# Reading a minibinder's interface with SufBD

Our starting design is a 91-residue minibinder that sits with its first and third helices against a mostly helical patch of SufBD protein.

The target sequence, which may be one domain of the protein, is: MENITELIEKLYSKDDKAAYKALQLLEAESEKSNDVYKFFDRFVELIEDSNSYRRTRGIILIAVNAKWDTENKIDEIIDEYLKHILDEKPITSRQCIKVLPNIAKYKPELVEYITEALRKADTKIYKDSMQALVYKDIISALKKIN

The starting binder is: MEEELKELKEEAEDIAYLLGYLYAYLTEGGEASEETKKVIKELIEVLQSIFPDIKIKKIPKVEITKEKEKLALKIFKEGLKKFKELKEKLQ

The predicted pose of the binder on its target:
Amino acid sequence: MENITELIEKLYSKDDKAAYKALQLLEAESEKSNDVYKFFDRFVELIEDSNSYRRTRGIILIAVNAKWDTENKIDEIIDEYLKHILDEKPITSRQCIKVLPNIAKYKPELVEYITEALRKADTKIYKDSMQALVYKDIISALKKIN
Amino acid sequence: MEEELKELKEEAEDIAYLLGYLYAYLTEGGEASEETKKVIKELIEVLQSIFPDIKIKKIPKVEITKEKEKLALKIFKEGLKKFKELKEKLQ
């Protein structure tokens, strides 16, 4: 089995299949232990990447490690994270919105902050076909958090 | 089939939550088109006939822009069509 460091490096790969497989393995490990959480700073780098697939991978990995966030690292970067509710790519926006309930579940001190960010988000920046889809995701996330 | 009905109920619950936004908005002095009001009434009736335990609760601190009302109406129309068809299948 590849070690966690090797899997993290694959998240930057131009080979999308390799990166997706690495993401799945890291998610599975995150369910079992806090070993992946130790690489949190790498996920913060991913969500700032110019590549939307890399941003999506970082967004997911931060959220699935919320239950391990005893160091409150999510709290420190929450403003940067919530920017992705209206990520320039609507697919990344939808992933962020869909995983926010998991962060709210394990970080009750962030619930009001997350809720307000979702409520104020305006999807008019997206094309017409995506505006309703993103808004529907926002409503679903708000229901799950509340 | 059981999984499909569970997914449909979850969608109905999301729509009911959005309906709670519109009800708070309208009772706080917001205005909506006659089309929106008609669709809301029909949708509530259909959803509750299929899923009697669904509740439409007013959600406080509502701010609904014209853009968000248009998005909500699109969602409601799609839901109304879908759940009318489901109701006919269950009859």

On the binder's first helix, Glu11 and Asp14 meet target lysines, while Tyr17 and Leu18 lie against the target's surface. The third helix contributes Lys68, Leu71 and Ile75. Every structure and binding outcome here is a computer prediction, and none has been measured.

## 1. Glu11→Gly

If we make Glu11→Gly, is the binder predicted to lose its grip? Yes, its modelled grip loosens sharply, and no reliable pose remains. Glu11 forms a salt bridge with the target's Lys136. Glycine removes that charge and also tends to destabilize helices, so either effect could be responsible. We keep the starting design.

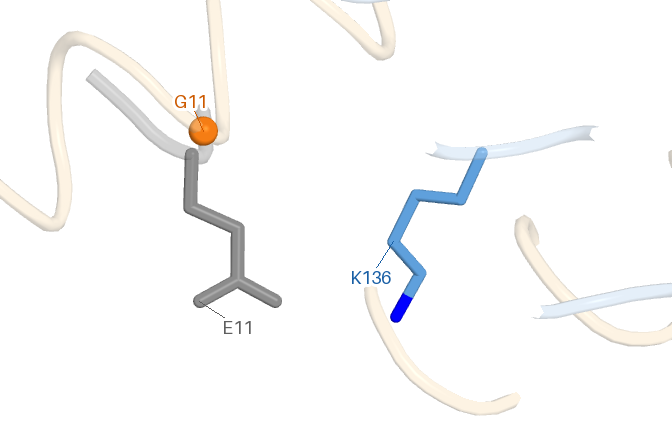
Glu11→Gly beside the target's Lys136, with the old side chain gray, the new residue orange and the target blue. In every panel, a dashed line is a polar contact in that particular model; a bond that most other predictions lack is treated as absent in the text.

## 2. Asp14→Ser + Tyr17→Asn + Lys68→Arg

Can you tell me whether Asp14→Ser + Tyr17→Asn + Lys68→Arg improves predicted affinity? No, computed affinity drops steeply, and the binder cannot be placed with confidence. Asp14 hydrogen-bonds to the target's Ser140 and pairs with its Lys143, Tyr17 rests on its Leu142 and Lys143, and Lys68 hydrogen-bonds to its Arg119 backbone. With all three changed, we cannot single one out.

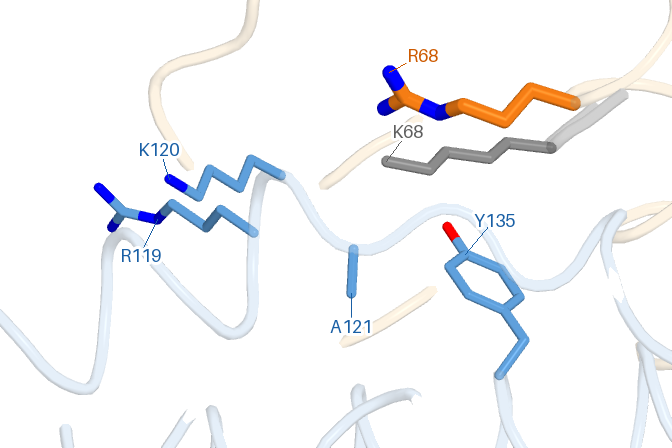
Lys68→Arg, overlaid on the earlier pose, near the target's Arg119, Ala121 and Tyr135.

## 3. Glu13→Asn + Asp14→Glu + Leu71→Glu

Does Glu13→Asn + Asp14→Glu + Leu71→Glu hold the target more firmly in the model? No, it is predicted to hold far less firmly, with no dependable arrangement. Glu13 only grazes the target's Lys143, and position 14 keeps its charge while growing longer. Position 71 puts a charge where leucine nestles against the target's Gln131, Ala132 and Tyr135, which makes it a suspect.

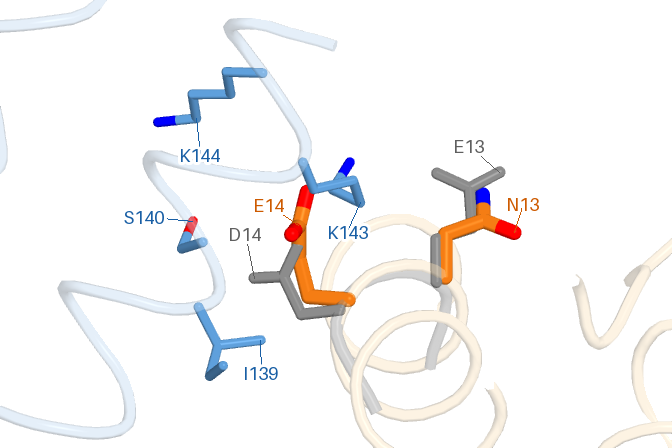
Asp14→Glu + Glu13→Asn, overlaid on the earlier pose, near the target's Ser140 and Lys143.

## 4. Leu71→Glu

Would Leu71→Glu alone be a predicted gain or loss for binding? A large predicted loss, leaving the pose uncertain. Glutamate probably pays to shed water against the target's uncharged Gln131, Ala132 and Tyr135. This edit suffices to explain the previous trial, so the other two edits there remain unjudged.

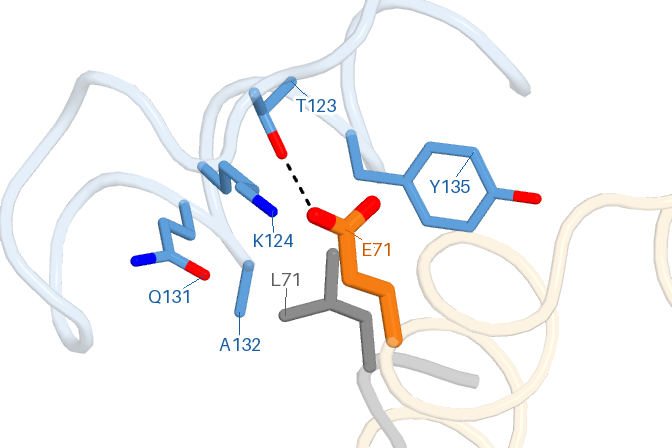
Leu71→Glu among the target's Gln131, Ala132 and Tyr135.

## 5. Leu18→Ala + Tyr21→His + Leu71→Phe

Is predicted binding preserved with Leu18→Ala + Tyr21→His + Leu71→Phe? No, it is greatly reduced in the model, which finds no convincing complex. Alanine removes most of a side chain that covers the target's Tyr135 and Ile139, a plausible cost. But Tyr21, which skims the target's Arg119 and Leu142, changes too, as does Leu71, so the cause is unresolved.

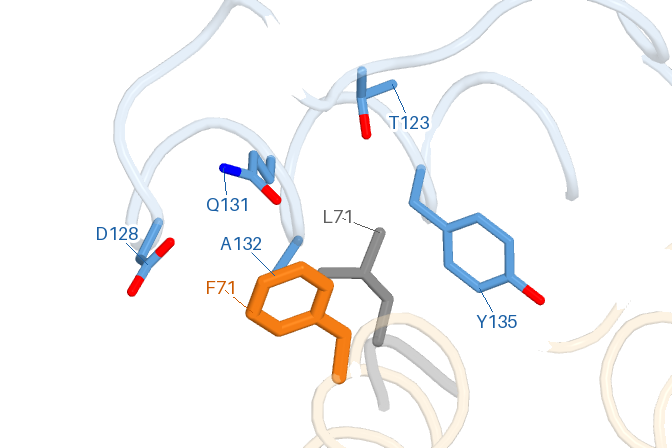
Leu71→Phe near the target's Gln131, Ala132 and Tyr135.

## 6. Leu71→Tyr

With Leu71→Tyr, should we expect a weaker grip? No, the predicted grip tightens. Tyrosine keeps leucine's contacts with the target's Gln131, Ala132 and Tyr135, and adds a hydrogen bond to the target's Lys124 backbone. The site seems to suit an uncharged ring whose polar tip reaches the neighboring loop. This becomes the best design so far.

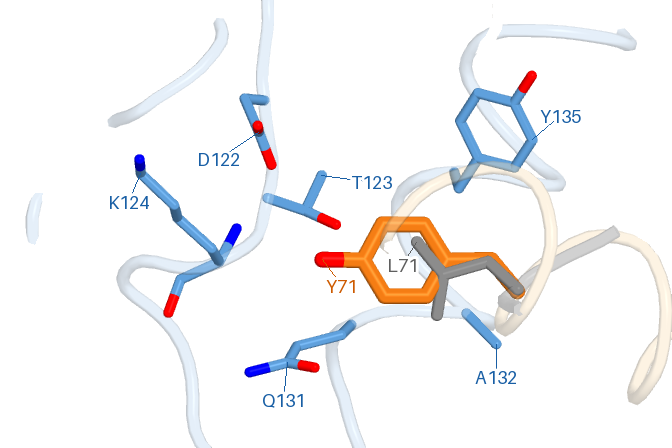
Leu71→Tyr with the target's Lys124, Gln131, Ala132 and Tyr135.

## 7. Tyr17→Met

Does Tyr17→Met raise the computed affinity? No, predicted affinity falls a long way, and no trustworthy pose emerges. Tyr17 lies across the target's Leu142 and Lys143. Methionine is hydrophobic but slim and flexible, which suggests that this site wants tyrosine's broad ring, or perhaps its hydroxyl.

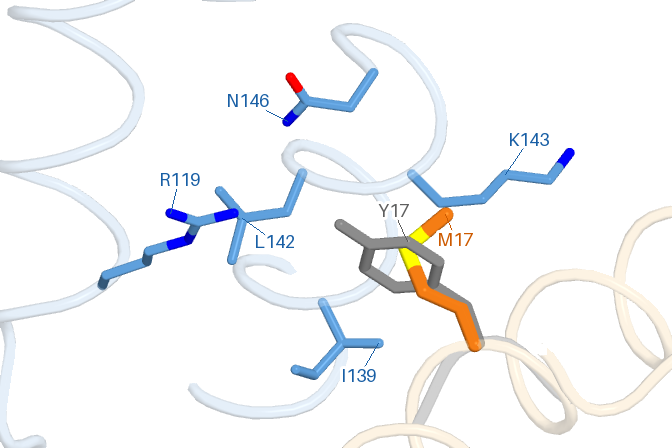
Tyr17→Met, overlaid on the earlier pose, near the target's Ile139, Leu142 and Lys143.

## 8. Leu5→Ile + Glu31→Lys + Lys68→Arg

Is Leu5→Ile + Glu31→Lys + Lys68→Arg expected to bind more firmly than the best design so far? No, far less firmly in the prediction, with its placement in doubt. Helical Leu5 and loop residue Glu31 make no lasting target contact, whereas Lys68 touches the target's Tyr135 and Arg119 backbone. Arginine's bulkier tip may fit poorly there, though it is never tested alone.

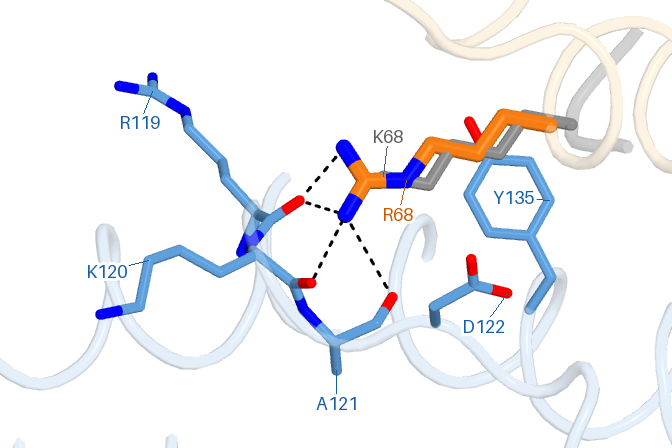
Lys68→Arg beside the target's Arg119, Ala121 and Tyr135.

## 9. Leu18→Asn

Is Leu18→Asn a gain or a loss for modelled binding? A heavy predicted loss, without a credible pose. Leucine offers a nonpolar surface to the target's Tyr135 and Ile139, and a polar amide is probably a poor substitute. We stay with Leu18.

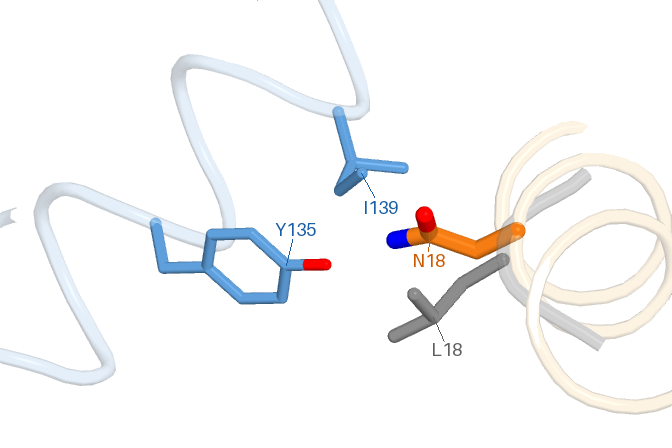
Leu18→Asn, overlaid on the earlier pose, with the target's Tyr135 and Ile139.

## 10. Tyr17→Lys + Tyr71→Lys + Ala72→Phe

Does computed binding survive Tyr17→Lys + Tyr71→Lys + Ala72→Phe? No, predicted binding is much reduced, and the complex is unresolved. Two rings that rest on the target become flexible, charged chains, one giving up the hydroxyl that reaches the target's Lys124 backbone. Phenylalanine may also crowd the target's Tyr135, which Ala72 just brushes. Any of these could contribute.

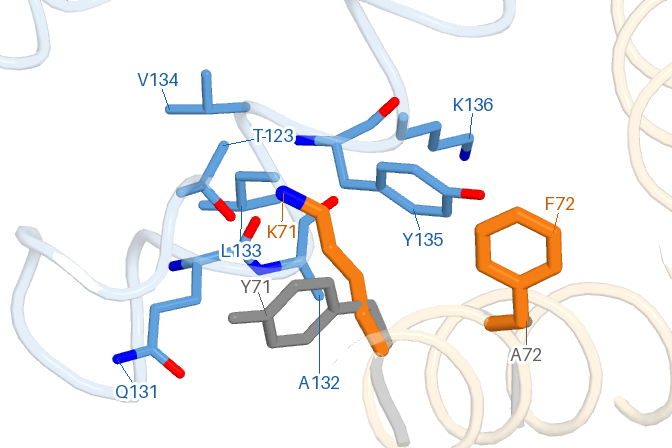
Tyr71→Lys + Ala72→Phe, overlaid on the earlier pose, near the target's Gln131, Ala132 and Tyr135.

## 11. Leu19→Ile + Ala24→Gly + Tyr25→Trp

Would Leu19→Ile + Ala24→Gly + Tyr25→Trp loosen the predicted grip? No, the modelled grip tightens. None of these first-helix positions steadily touches the target, before or after. Elsewhere, Glu13 now leans on the target's Lys143, and Lys68 gains a hydrogen bond to the target's Ala121 backbone. The helices may settle differently, but no single edit can take credit. All three carry forward.

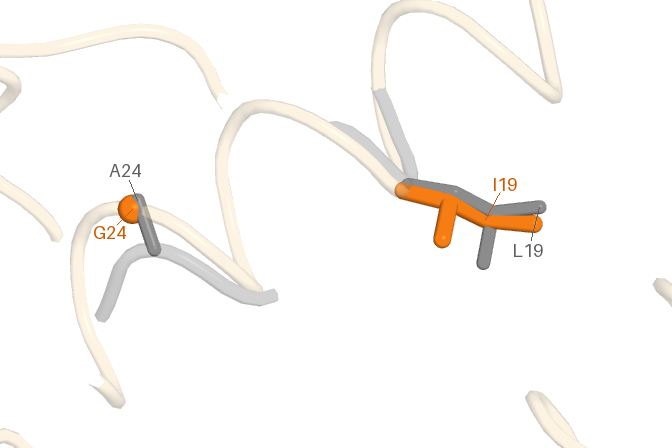
Leu19→Ile + Ala24→Gly, with no target residue near enough to draw.

## 12. Glu10→Trp

What about Glu10→Trp: does predicted affinity improve? No, computed affinity drops markedly, and the model cannot settle on a pose. Glu10 has only a glancing contact with the target's Lys144, too little to explain this. Lost attraction to nearby lysines and tryptophan's bulk are both possibilities.

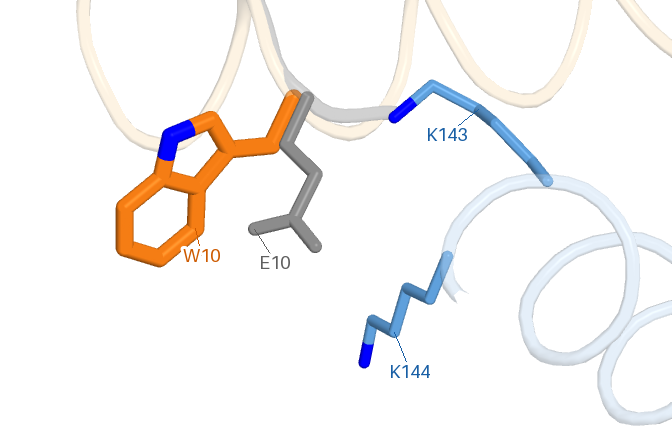
Glu10→Trp, overlaid on the earlier pose, near the target's Lys143 and Lys144.

## 13. Tyr17→Glu

Does Tyr17→Glu leave the target more firmly bound in the model? No, the predicted hold is far weaker, with no reliable pose. Glutamate could in principle pair with the target's Lys143, but it lacks the ring that covers this lysine and the neighboring Leu142. As with methionine, losing tyrosine's shape is the likely problem.

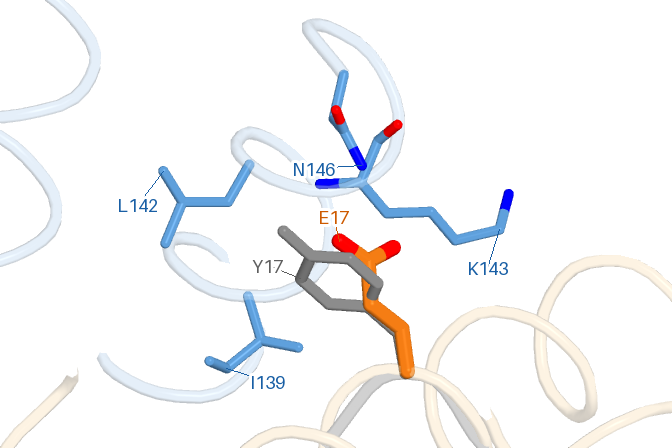
Tyr17→Glu, overlaid on the earlier pose, beside the target's Leu142 and Lys143.

## 14. Glu13→Tyr

Would you call Glu13→Tyr a predicted gain or loss? Neither, as computed binding stays about the same. Glu13's packing and salt bridge with the target's Lys143 give way to a faint touch, and the binder's Lys82 comes near the target's like-charged Lys136. The bridge seems dispensable, perhaps because Asp14 also pairs with Lys143. The edit is not kept.

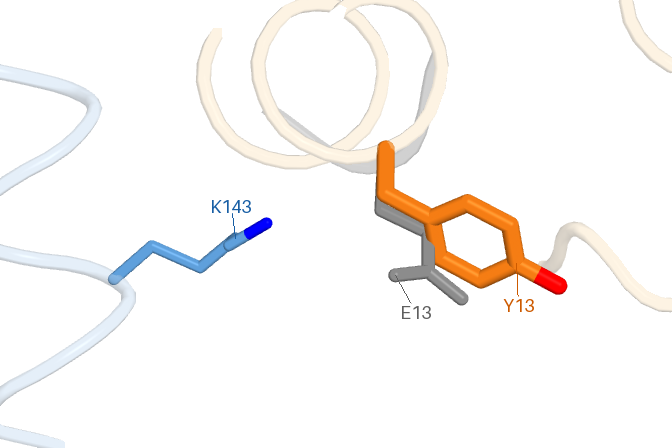
Glu13→Tyr next to the target's Lys143.

## 15. Tyr21→His

Is modelled binding preserved with Tyr21→His? It is preserved and improved in the prediction. In the best design so far, Tyr21 hydrogen-bonds to the target's Arg119 and presses on its Ile139, whereas histidine only skims its Ile139 and Leu142. The Glu13 packing and extra Lys68 hydrogen bond from trial 11 also disappear, so the contacts do not explain the gain. We keep His21, an edit that trial 5 could not judge separately.

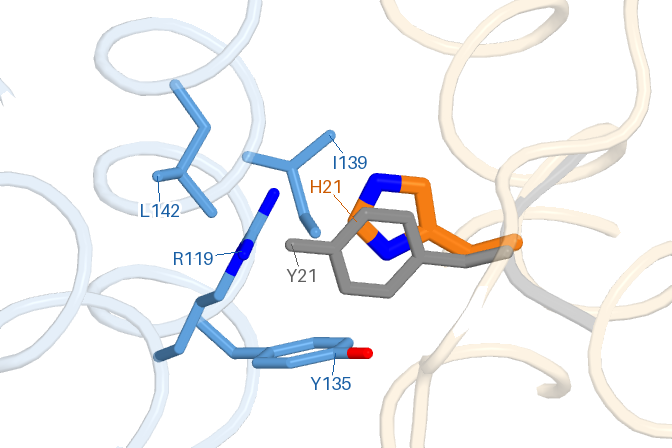
Tyr21→His near the target's Arg119, Ile139 and Leu142.

## 16. Leu18→Ile + His21→Glu + Lys74→Leu

If we make Leu18→Ile + His21→Glu + Lys74→Leu, does the predicted grip loosen? Yes, the modelled grip is far looser. Glu21 and Glu13 gain salt bridges to the target's Arg119 and Lys143 respectively, and Tyr17 hydrogen-bonds to that arginine. However, Ile18 keeps the target's Ile139 but loses its Tyr135, Tyr71 loses its backbone hydrogen bond, and Glu11 no longer lies against the target's Lys136. Position 74 stays marginal. The new polar contacts apparently cannot offset these losses, though no edit is isolated, and none is kept.

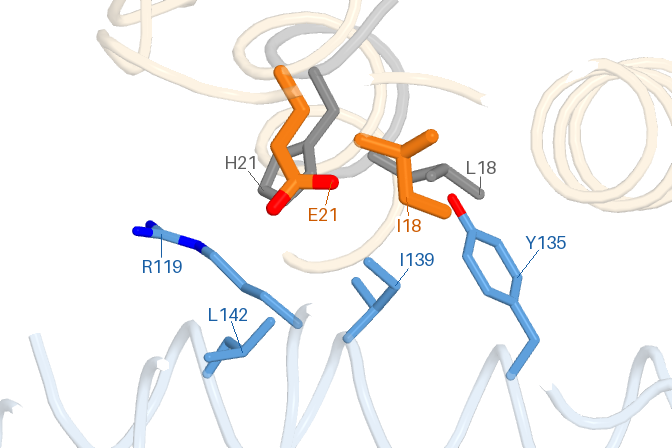
Leu18→Ile + His21→Glu with the target's Arg119, Tyr135 and Ile139.

## What the predictions favor

The best design overall comes from trial 15 and carries Leu19→Ile + Tyr21→His + Ala24→Gly + Tyr25→Trp + Leu71→Tyr. It has a confidently modelled interface and far better predicted binding than the start.

Its sequence is: MEEELKELKEEAEDIAYLIGHLYGWLTEGGEASEETKKVIKELIEVLQSIFPDIKIKKIPKVEITKEKEKYALKIFKEGLKKFKELKEKLQ

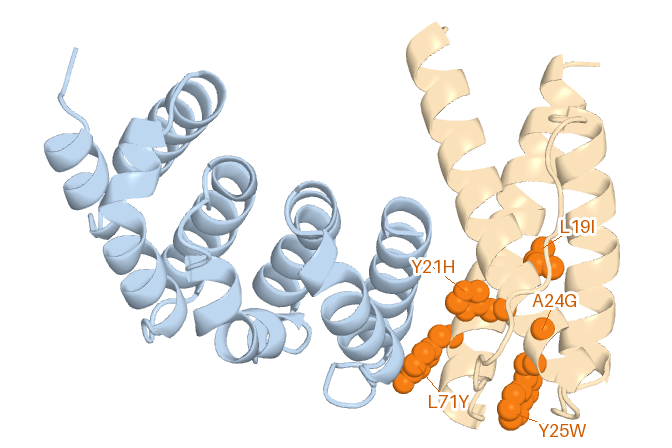
The final complex, with the target pale blue, the binder pale orange and the changed side chains as orange spheres.

The predictions favor covering the target's Tyr135, Ile139 and Leu142 with well-fitted, uncharged side chains. On the binder, that means nonpolar leucine at 18, a tyrosine ring at 17, and tyrosine at 71, where it also reaches the target's Lys124 backbone.

Around these, the favored design keeps acidic Glu11 and Asp14 opposite the target's Lys136 and Lys143, Lys68 at the target's Arg119 backbone, and Ile75 against the target's Lys136. Of these four, only Glu11 is tested alone. Histidine is preferred to tyrosine at 21, while 13 tolerates losing its charge.

The predictions argue against glycine at 11, tryptophan at 10, giving up the ring at 17, a polar side chain at 18 and an acid at 71. They also warn against trading close packing for extra salt bridges.